# A nanobody against the periplasmic mercury transport protein

Let's begin with a cysteine. It sits in a loop just ahead of a helix, with a second cysteine close by, and the pair is how our target, the periplasmic component of the mercuric transport system of Pseudomonadota, holds mercury.

Here is the target: MKIKWAAMVLLFFGSVTSYAAEADQTVVFDVQKMTCATCPIAVRTAIRRVDGVKSVRVSFEDKSAVVTFDPSTTSTAVIAKASTDVGFPATARVSE

And here is our starting nanobody: EVQLVESGGGLVQAGGSLRLSCVASGIAISSMFLAWYRQPPGNERDWVATIVSDNINYADSVKGRFTVSRDNAKNTLYLQMNSLEPEDTATYYCWDILRDIWGQGTLVTVSS

Numbering runs sequentially along each chain, with no antibody scheme. The target's loop cysteine is Cys36, near Lys33 and Thr35. The helix then presents Thr38, Cys39, Ile41, Ala42, Thr45 and Arg49. Alongside, Asp85 and Val86 end another helix, followed by Gly87 and Phe88 in a loop.

Every structure and outcome here is a model's prediction, untested by experiment. In each round, a script mutates the best design so far, which we'll call the reference.

## Round 1: V52N

The binder's Val52, in CDR2, rests against the target's Cys36, Cys39 and Phe88. As a result of V52N, predicted affinity decreases. Asparagine only grazes Phe88, and the binder's nearby Asn55 lets go of the cysteines. A polar amide is probably a poor partner for this patch of sulfur and ring carbon. We keep valine.

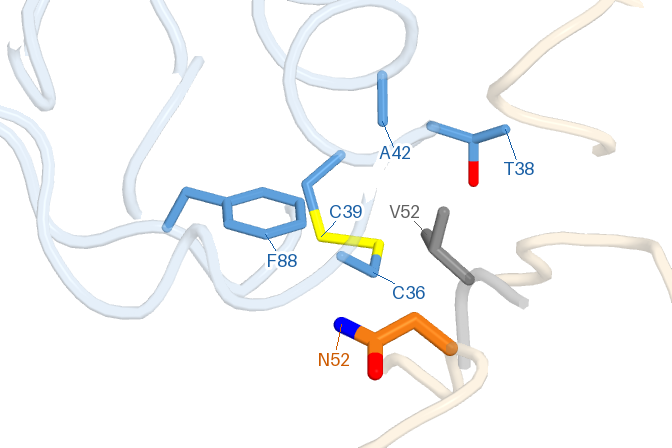
V52N, with the old side chain gray and the new one orange, beside the target's Cys36, Cys39 and Phe88 in blue. Here and below, any dashes link polar atoms that lie close in one sampled model; only those that persist from model to model count as bonds in the text.

## Round 2: N57F

Also in CDR2, Asn57 lies against the target's Lys33 and hydrogen-bonds to the backbone of Gly87. We evaluate N57F, and it hurts predicted binding. The ring touches the target's Lys33, Cys39 and Phe88, but cannot make the backbone bond, and the binder's Asn55 loses its bond to the target's Thr35. Despite gains elsewhere, those polar links seem to be worth more than the added packing. Asparagine stays.

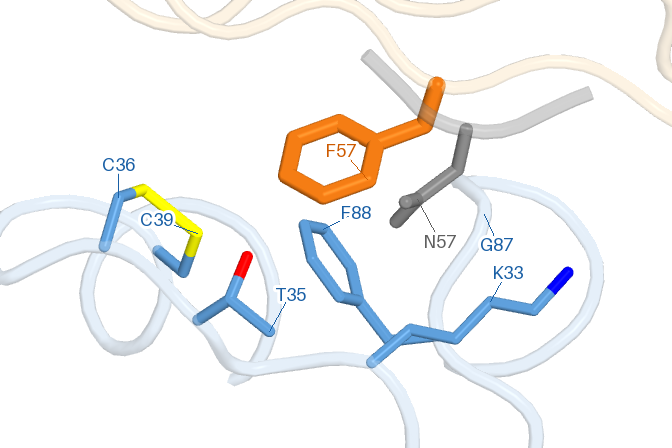
N57F near the target's Lys33, Cys39, Gly87 and Phe88.

## Round 3: F33I

Over in CDR1, Phe33 covers Thr38, Ile41 and Ala42 on the target helix. With F33I installed, the model predicts a superior binder. Isoleucine touches only Ile41, while the target's Val86 trades contact with the binder's Thr50 side chain for contact with Trp47. Perhaps a smaller hydrophobic group lets the surfaces settle together more comfortably. This becomes the reference.

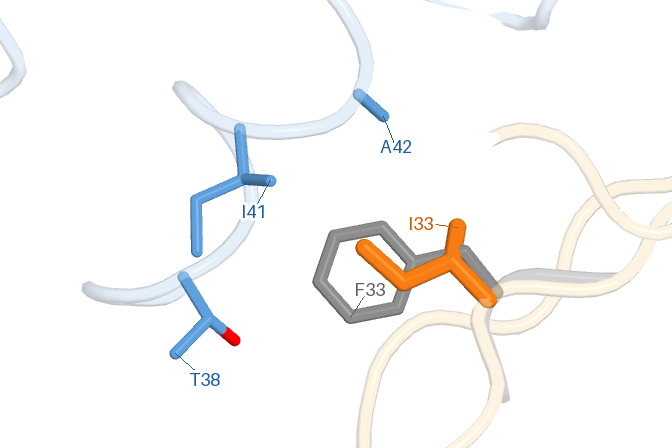
F33I facing the target's Thr38, Ile41 and Ala42.

## Round 4: D100Y

Asp100, in CDR3, sits against the target's Arg49. As a result of D100Y, computed affinity drops. Tyrosine still touches Arg49, and the binder's Ile33 even picks up the target's Ala42, so the contacts don't explain the loss. The ring's bulk or the missing negative charge could be responsible. We keep aspartate.

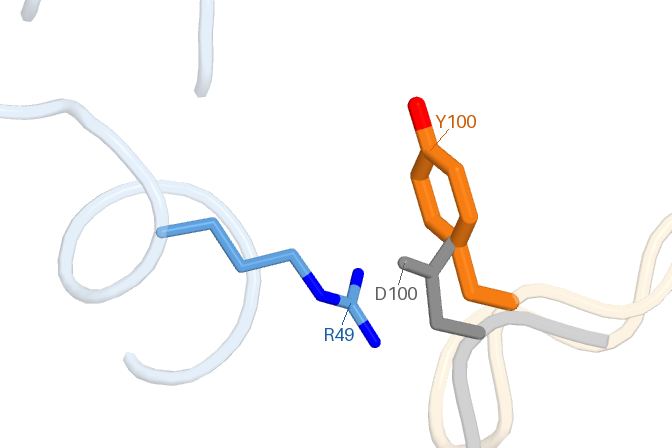
D100Y beside the target's Arg49.

## Round 5: T50P+L98Y+D100N

In CDR2, Thr50 hydrogen-bonds to the backbone of the target's Val86. In CDR3, Leu98 leans on the target's Thr45 and bonds through its own backbone to Arg49, which Asp100 also touches. We evaluate the combination, and it badly hurts predicted binding. The model cannot place the binder reliably, so we have no new contacts to read. Proline removes a hydroxyl and can disrupt a strand, which makes it a suspect, but this round cannot separate the mutations. None is kept.

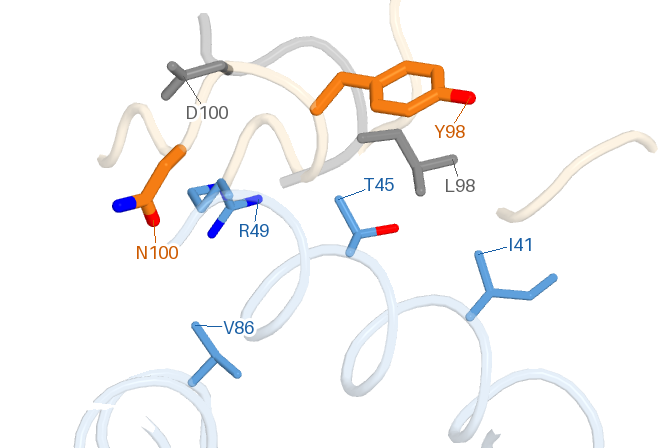
L98Y and D100N with the target's Thr45, Arg49 and Val86.

## Round 6: I33T+S53D+N57H

The binder's Ile33 touches the target's Ile41, Ser53 in CDR2 brushes Thr38, and Asn57 now bonds to the backbone at Lys33 and Gly87. With these mutations installed, we expect a far inferior binder. Threonine only skims the target's Ala42, aspartate settles against Thr38, and histidine trades the backbone bonds for contact with Cys39 and Phe88. Lost hydrophobic contact and lost hydrogen bonds may both contribute. The reference stands.

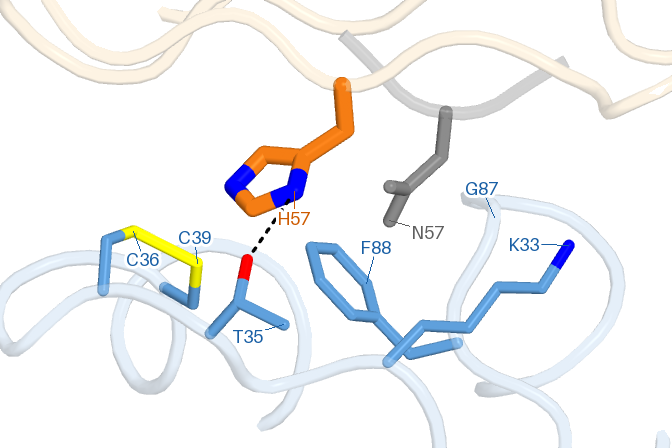
N57H among the target's Lys33, Cys39, Gly87 and Phe88.

## Round 7: L98Y

Now take Leu98 alone, with its side chain on the target's Thr45 and its backbone bonded to Arg49. As a result of L98Y, predicted affinity roughly holds. The Thr45 contact goes, but the bond survives, as a backbone bond can when the side chain changes. That may be enough here. With no clear gain, leucine stays.

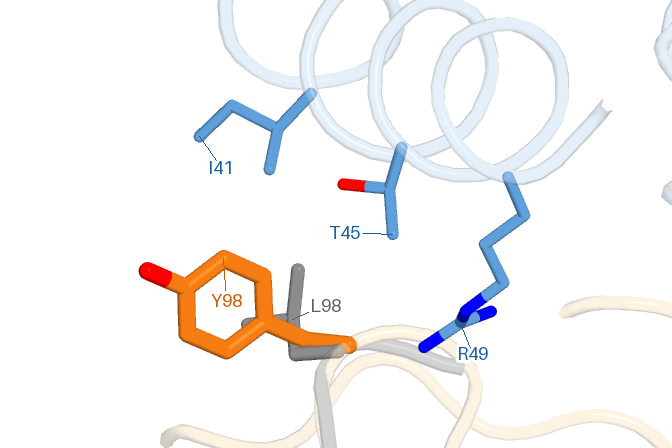
L98Y near the target's Thr45 and Arg49.

## Round 8: W95V

Trp95, at the base of CDR3, lies against the target's Val86. We evaluate W95V, and it helps predicted binding. Valine makes no lasting contact with the target, yet the binder's Ile33 reaches Ala42 and its framework Tyr37 nestles against Asp85. Removing the large ring may give other residues room to approach. This is our new reference.

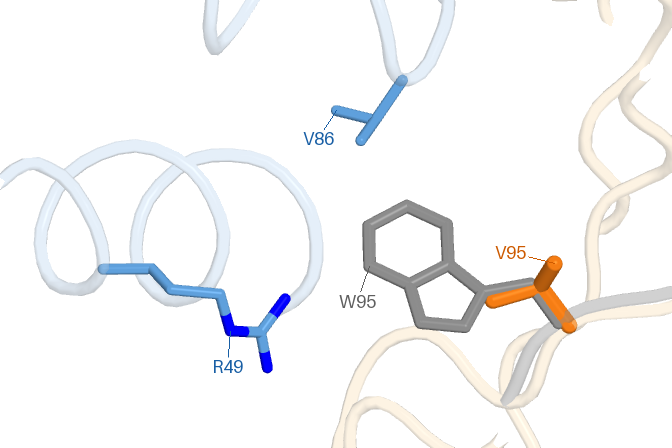
W95V with the target's Arg49 and Val86.

## Round 9: S30E+V95W+I97L

Neither Ser30, in CDR1, nor Val95 steadily touches the target. Ile97, in CDR3, contacts the target's Val86 and bonds through its backbone to Arg49. With this set installed, the prediction is a superior binder.

Glu30 stays clear of the target, and the restored Trp95 returns to Val86, while the binder's Tyr37 loses its packing against Asp85. Leu97 keeps what isoleucine had and adds the target's Ala42 and Thr45, so it spans both helices. Leucine branches farther from the backbone, which may give it that reach. It's an attractive explanation, but no mutation is isolated here. All three carry forward.

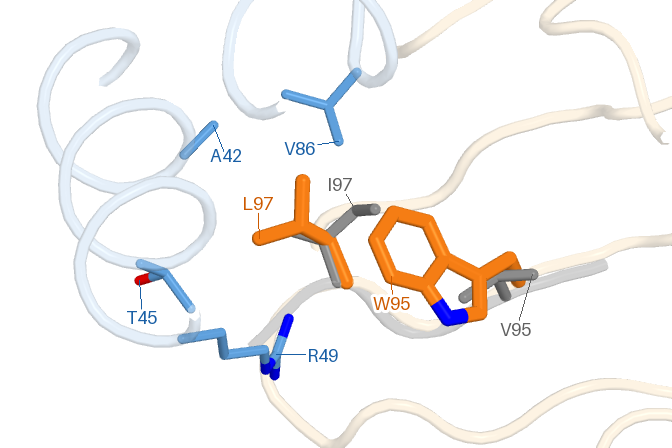
I97L and V95W facing the target's Ala42, Thr45, Arg49 and Val86.

## Round 10: V52L

Back in CDR2, Val52 now touches the target's Cys36, Thr38 and Cys39. As a result of V52L, modelled affinity falls sharply. Leucine keeps those partners and adds Phe88, but the binder's Asn55 comes away from Cys39. The longer side chain probably crowds a tight space, so touching more need not mean fitting better. Valine remains.

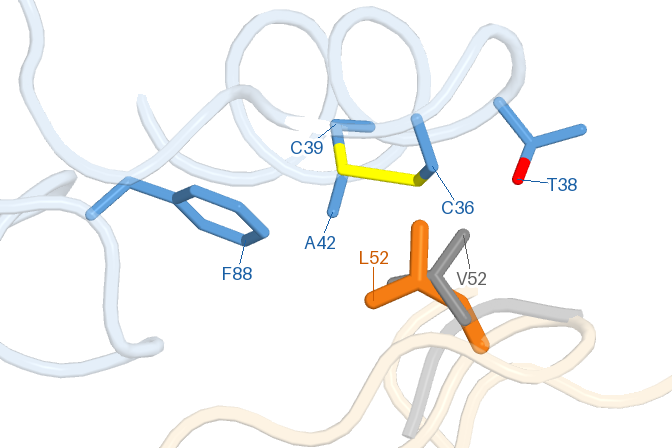
V52L beside the target's Cys36, Thr38, Cys39 and Phe88.

## Round 11: N57L+L97I+L98K

Recall that the binder's Asn57 bonds to the target backbone at Lys33 and Gly87, Leu97 reaches Ala42, Thr45 and Val86, and Leu98 touches Thr45. We evaluate these mutations together, and they greatly hurt predicted binding.

Leu57 lies against the target's Gly87 and Phe88 without the hydrogen bonds. Ile97 gives up Ala42 and Thr45, and Lys98 also leaves Thr45, though both still bond to Arg49. The binder's Lys63 ends up near the target's Lys33, positive beside positive. Any of these could contribute, and we keep the reference.

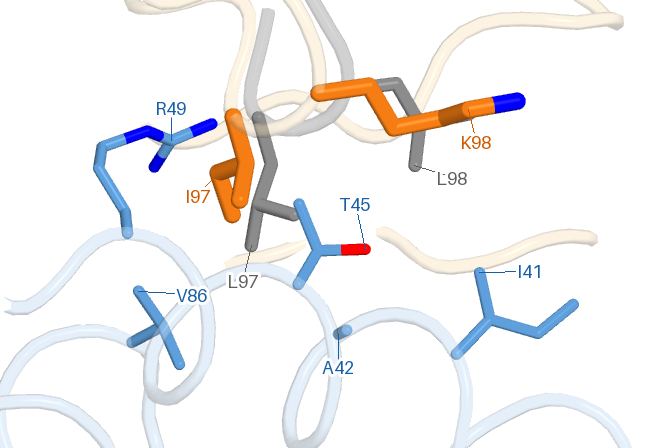
L97I and L98K near the target's Ala42, Thr45, Arg49 and Val86.

## Round 12: V52I

Again we start from Val52 against the target's Cys36, Thr38 and Cys39. With V52I installed, the model gives an inferior binder. Isoleucine exchanges Cys36 for Phe88, and the binder's Leu98 slips off the target's Thr45. Taken with asparagine and leucine, this suggests a position that needs to be both small and nonpolar. We stay with valine.

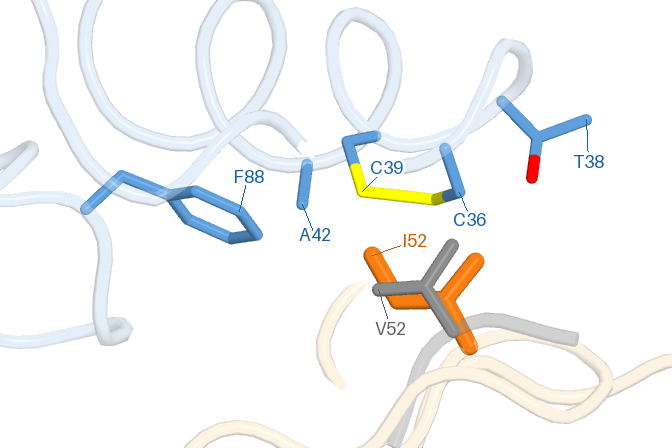
V52I with the target's Cys36, Thr38, Cys39 and Phe88.

## Round 13: I33N

The binder's Ile33 rests on the target's Ile41 and Ala42. As a result of I33N, predicted affinity plunges. The model finds no trustworthy arrangement for the complex. Asparagine is close to isoleucine in size, so the likely trouble is an amide facing side chains that offer no hydrogen bonds. Isoleucine is retained.

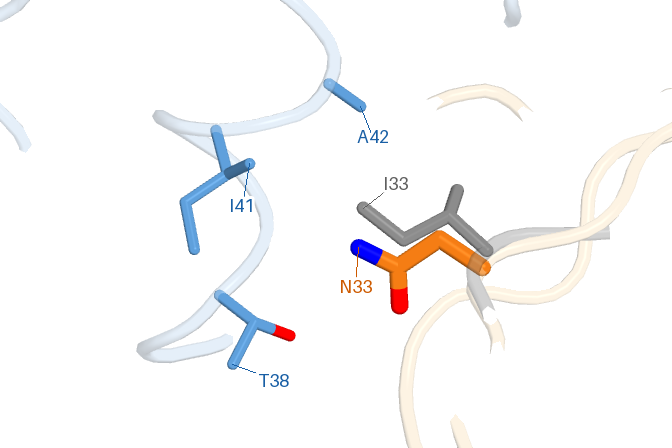
I33N facing the target's Thr38, Ile41 and Ala42.

## Round 14: L98Y

Leu98 still touches the target's Thr45 and bonds to Arg49, but its neighbor is now Leu97. We evaluate L98Y in this setting, and it hurts predicted binding. As before, tyrosine keeps the backbone bond and loses Thr45. The contacts don't tell us why a neutral change has become costly, although the surrounding sequence may matter. Leucine stays.

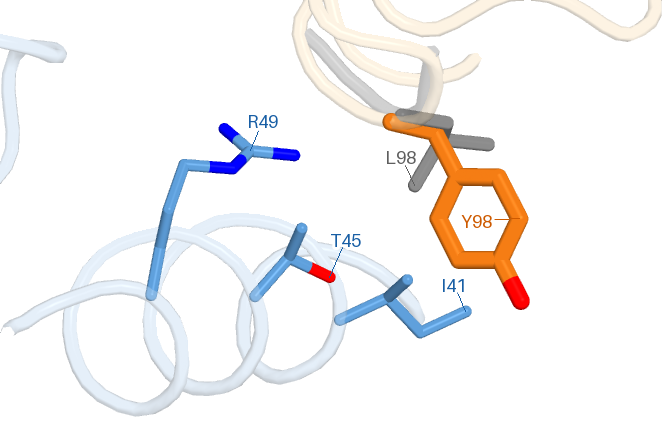
L98Y beside the target's Ile41, Thr45 and Arg49.

## Round 15: I33T

We return to the binder's Ile33, against the target's Ile41 and Ala42. With I33T installed, we get a much inferior binder in the prediction. Threonine leaves Ile41 and scarcely reaches Ala42. It branches like isoleucine but is shorter and polar, so the position appears to need hydrophobic surface. This mutation alone could account for much of the loss in round 6. The reference is unchanged.

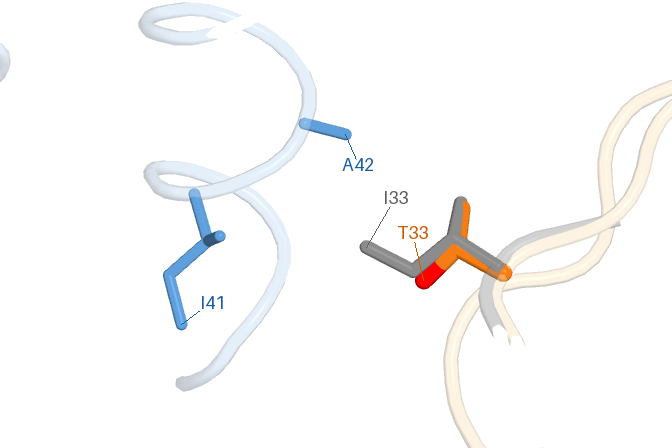
I33T near the target's Ile41 and Ala42.

## Round 16: D100N

The binder's Asp100 still lies against the target's Arg49. As a result of D100N, computed affinity holds about steady. Asparagine keeps the contact, so the charge seems dispensable, and tyrosine's problem was more likely its size. Since L98Y was also neutral on the round 5 reference, suspicion for that round leans further toward T50P, though it is never tested alone. We keep aspartate.

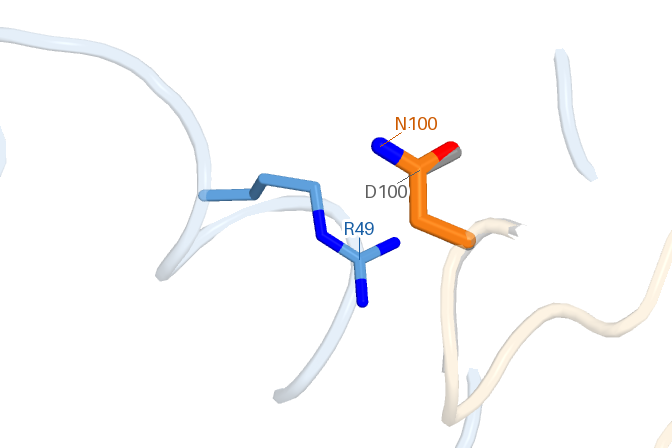
D100N next to the target's Arg49.

## What this target wants

The best design is the reference from round 9, carrying S30E+F33I+I97L. Its interface is modelled with confidence, and it is predicted to bind far better than the starting nanobody.

Here is its sequence: EVQLVESGGGLVQAGGSLRLSCVASGIAIESMILAWYRQPPGNERDWVATIVSDNINYADSVKGRFTVSRDNAKNTLYLQMNSLEPEDTATYYCWDLLRDIWGQGTLVTVSS

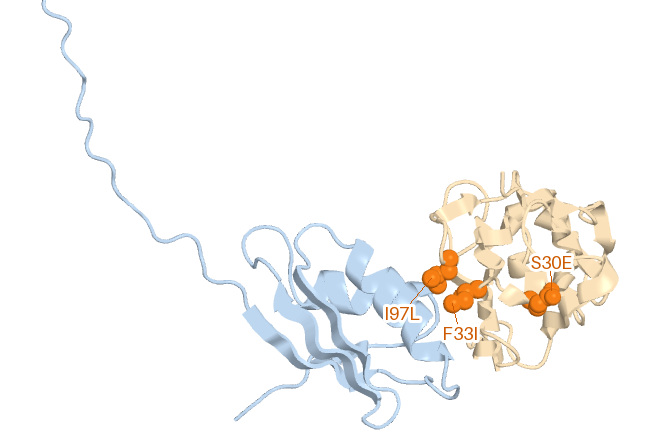
The whole final complex, with the target pale blue, the binder pale orange and the side chains that differ from the start as orange spheres.

So what do the predictions favor? Along the target helix, they favor medium-sized hydrophobic side chains: isoleucine at binder position 33 against Ile41 and Ala42, leucine at 98 against Thr45, and probably leucine at 97, reaching across to Val86. At the target's cysteines they favor the compact Val52.

Around that nonpolar center, they favor preserving hydrogen bonds. The binder's Ser53 and Asn55 bond to the target's Thr38 and Thr35, Asn57 to the backbone at Lys33 and Gly87, and Tyr37 and Thr50 to the backbone at Asp85 and Val86. The CDR3 backbone holds the target's Arg49, beside which binder position 100 accepts aspartate or asparagine. The binder's Trp47 and Trp95 both rest on the target's Val86, though position 95 also does well as valine in an earlier reference.

What the predictions disfavor in the binder is a polar group at 33, anything larger or more polar than valine at 52, a ring at 100, and giving up the hydrogen bonds at 57 for extra packing.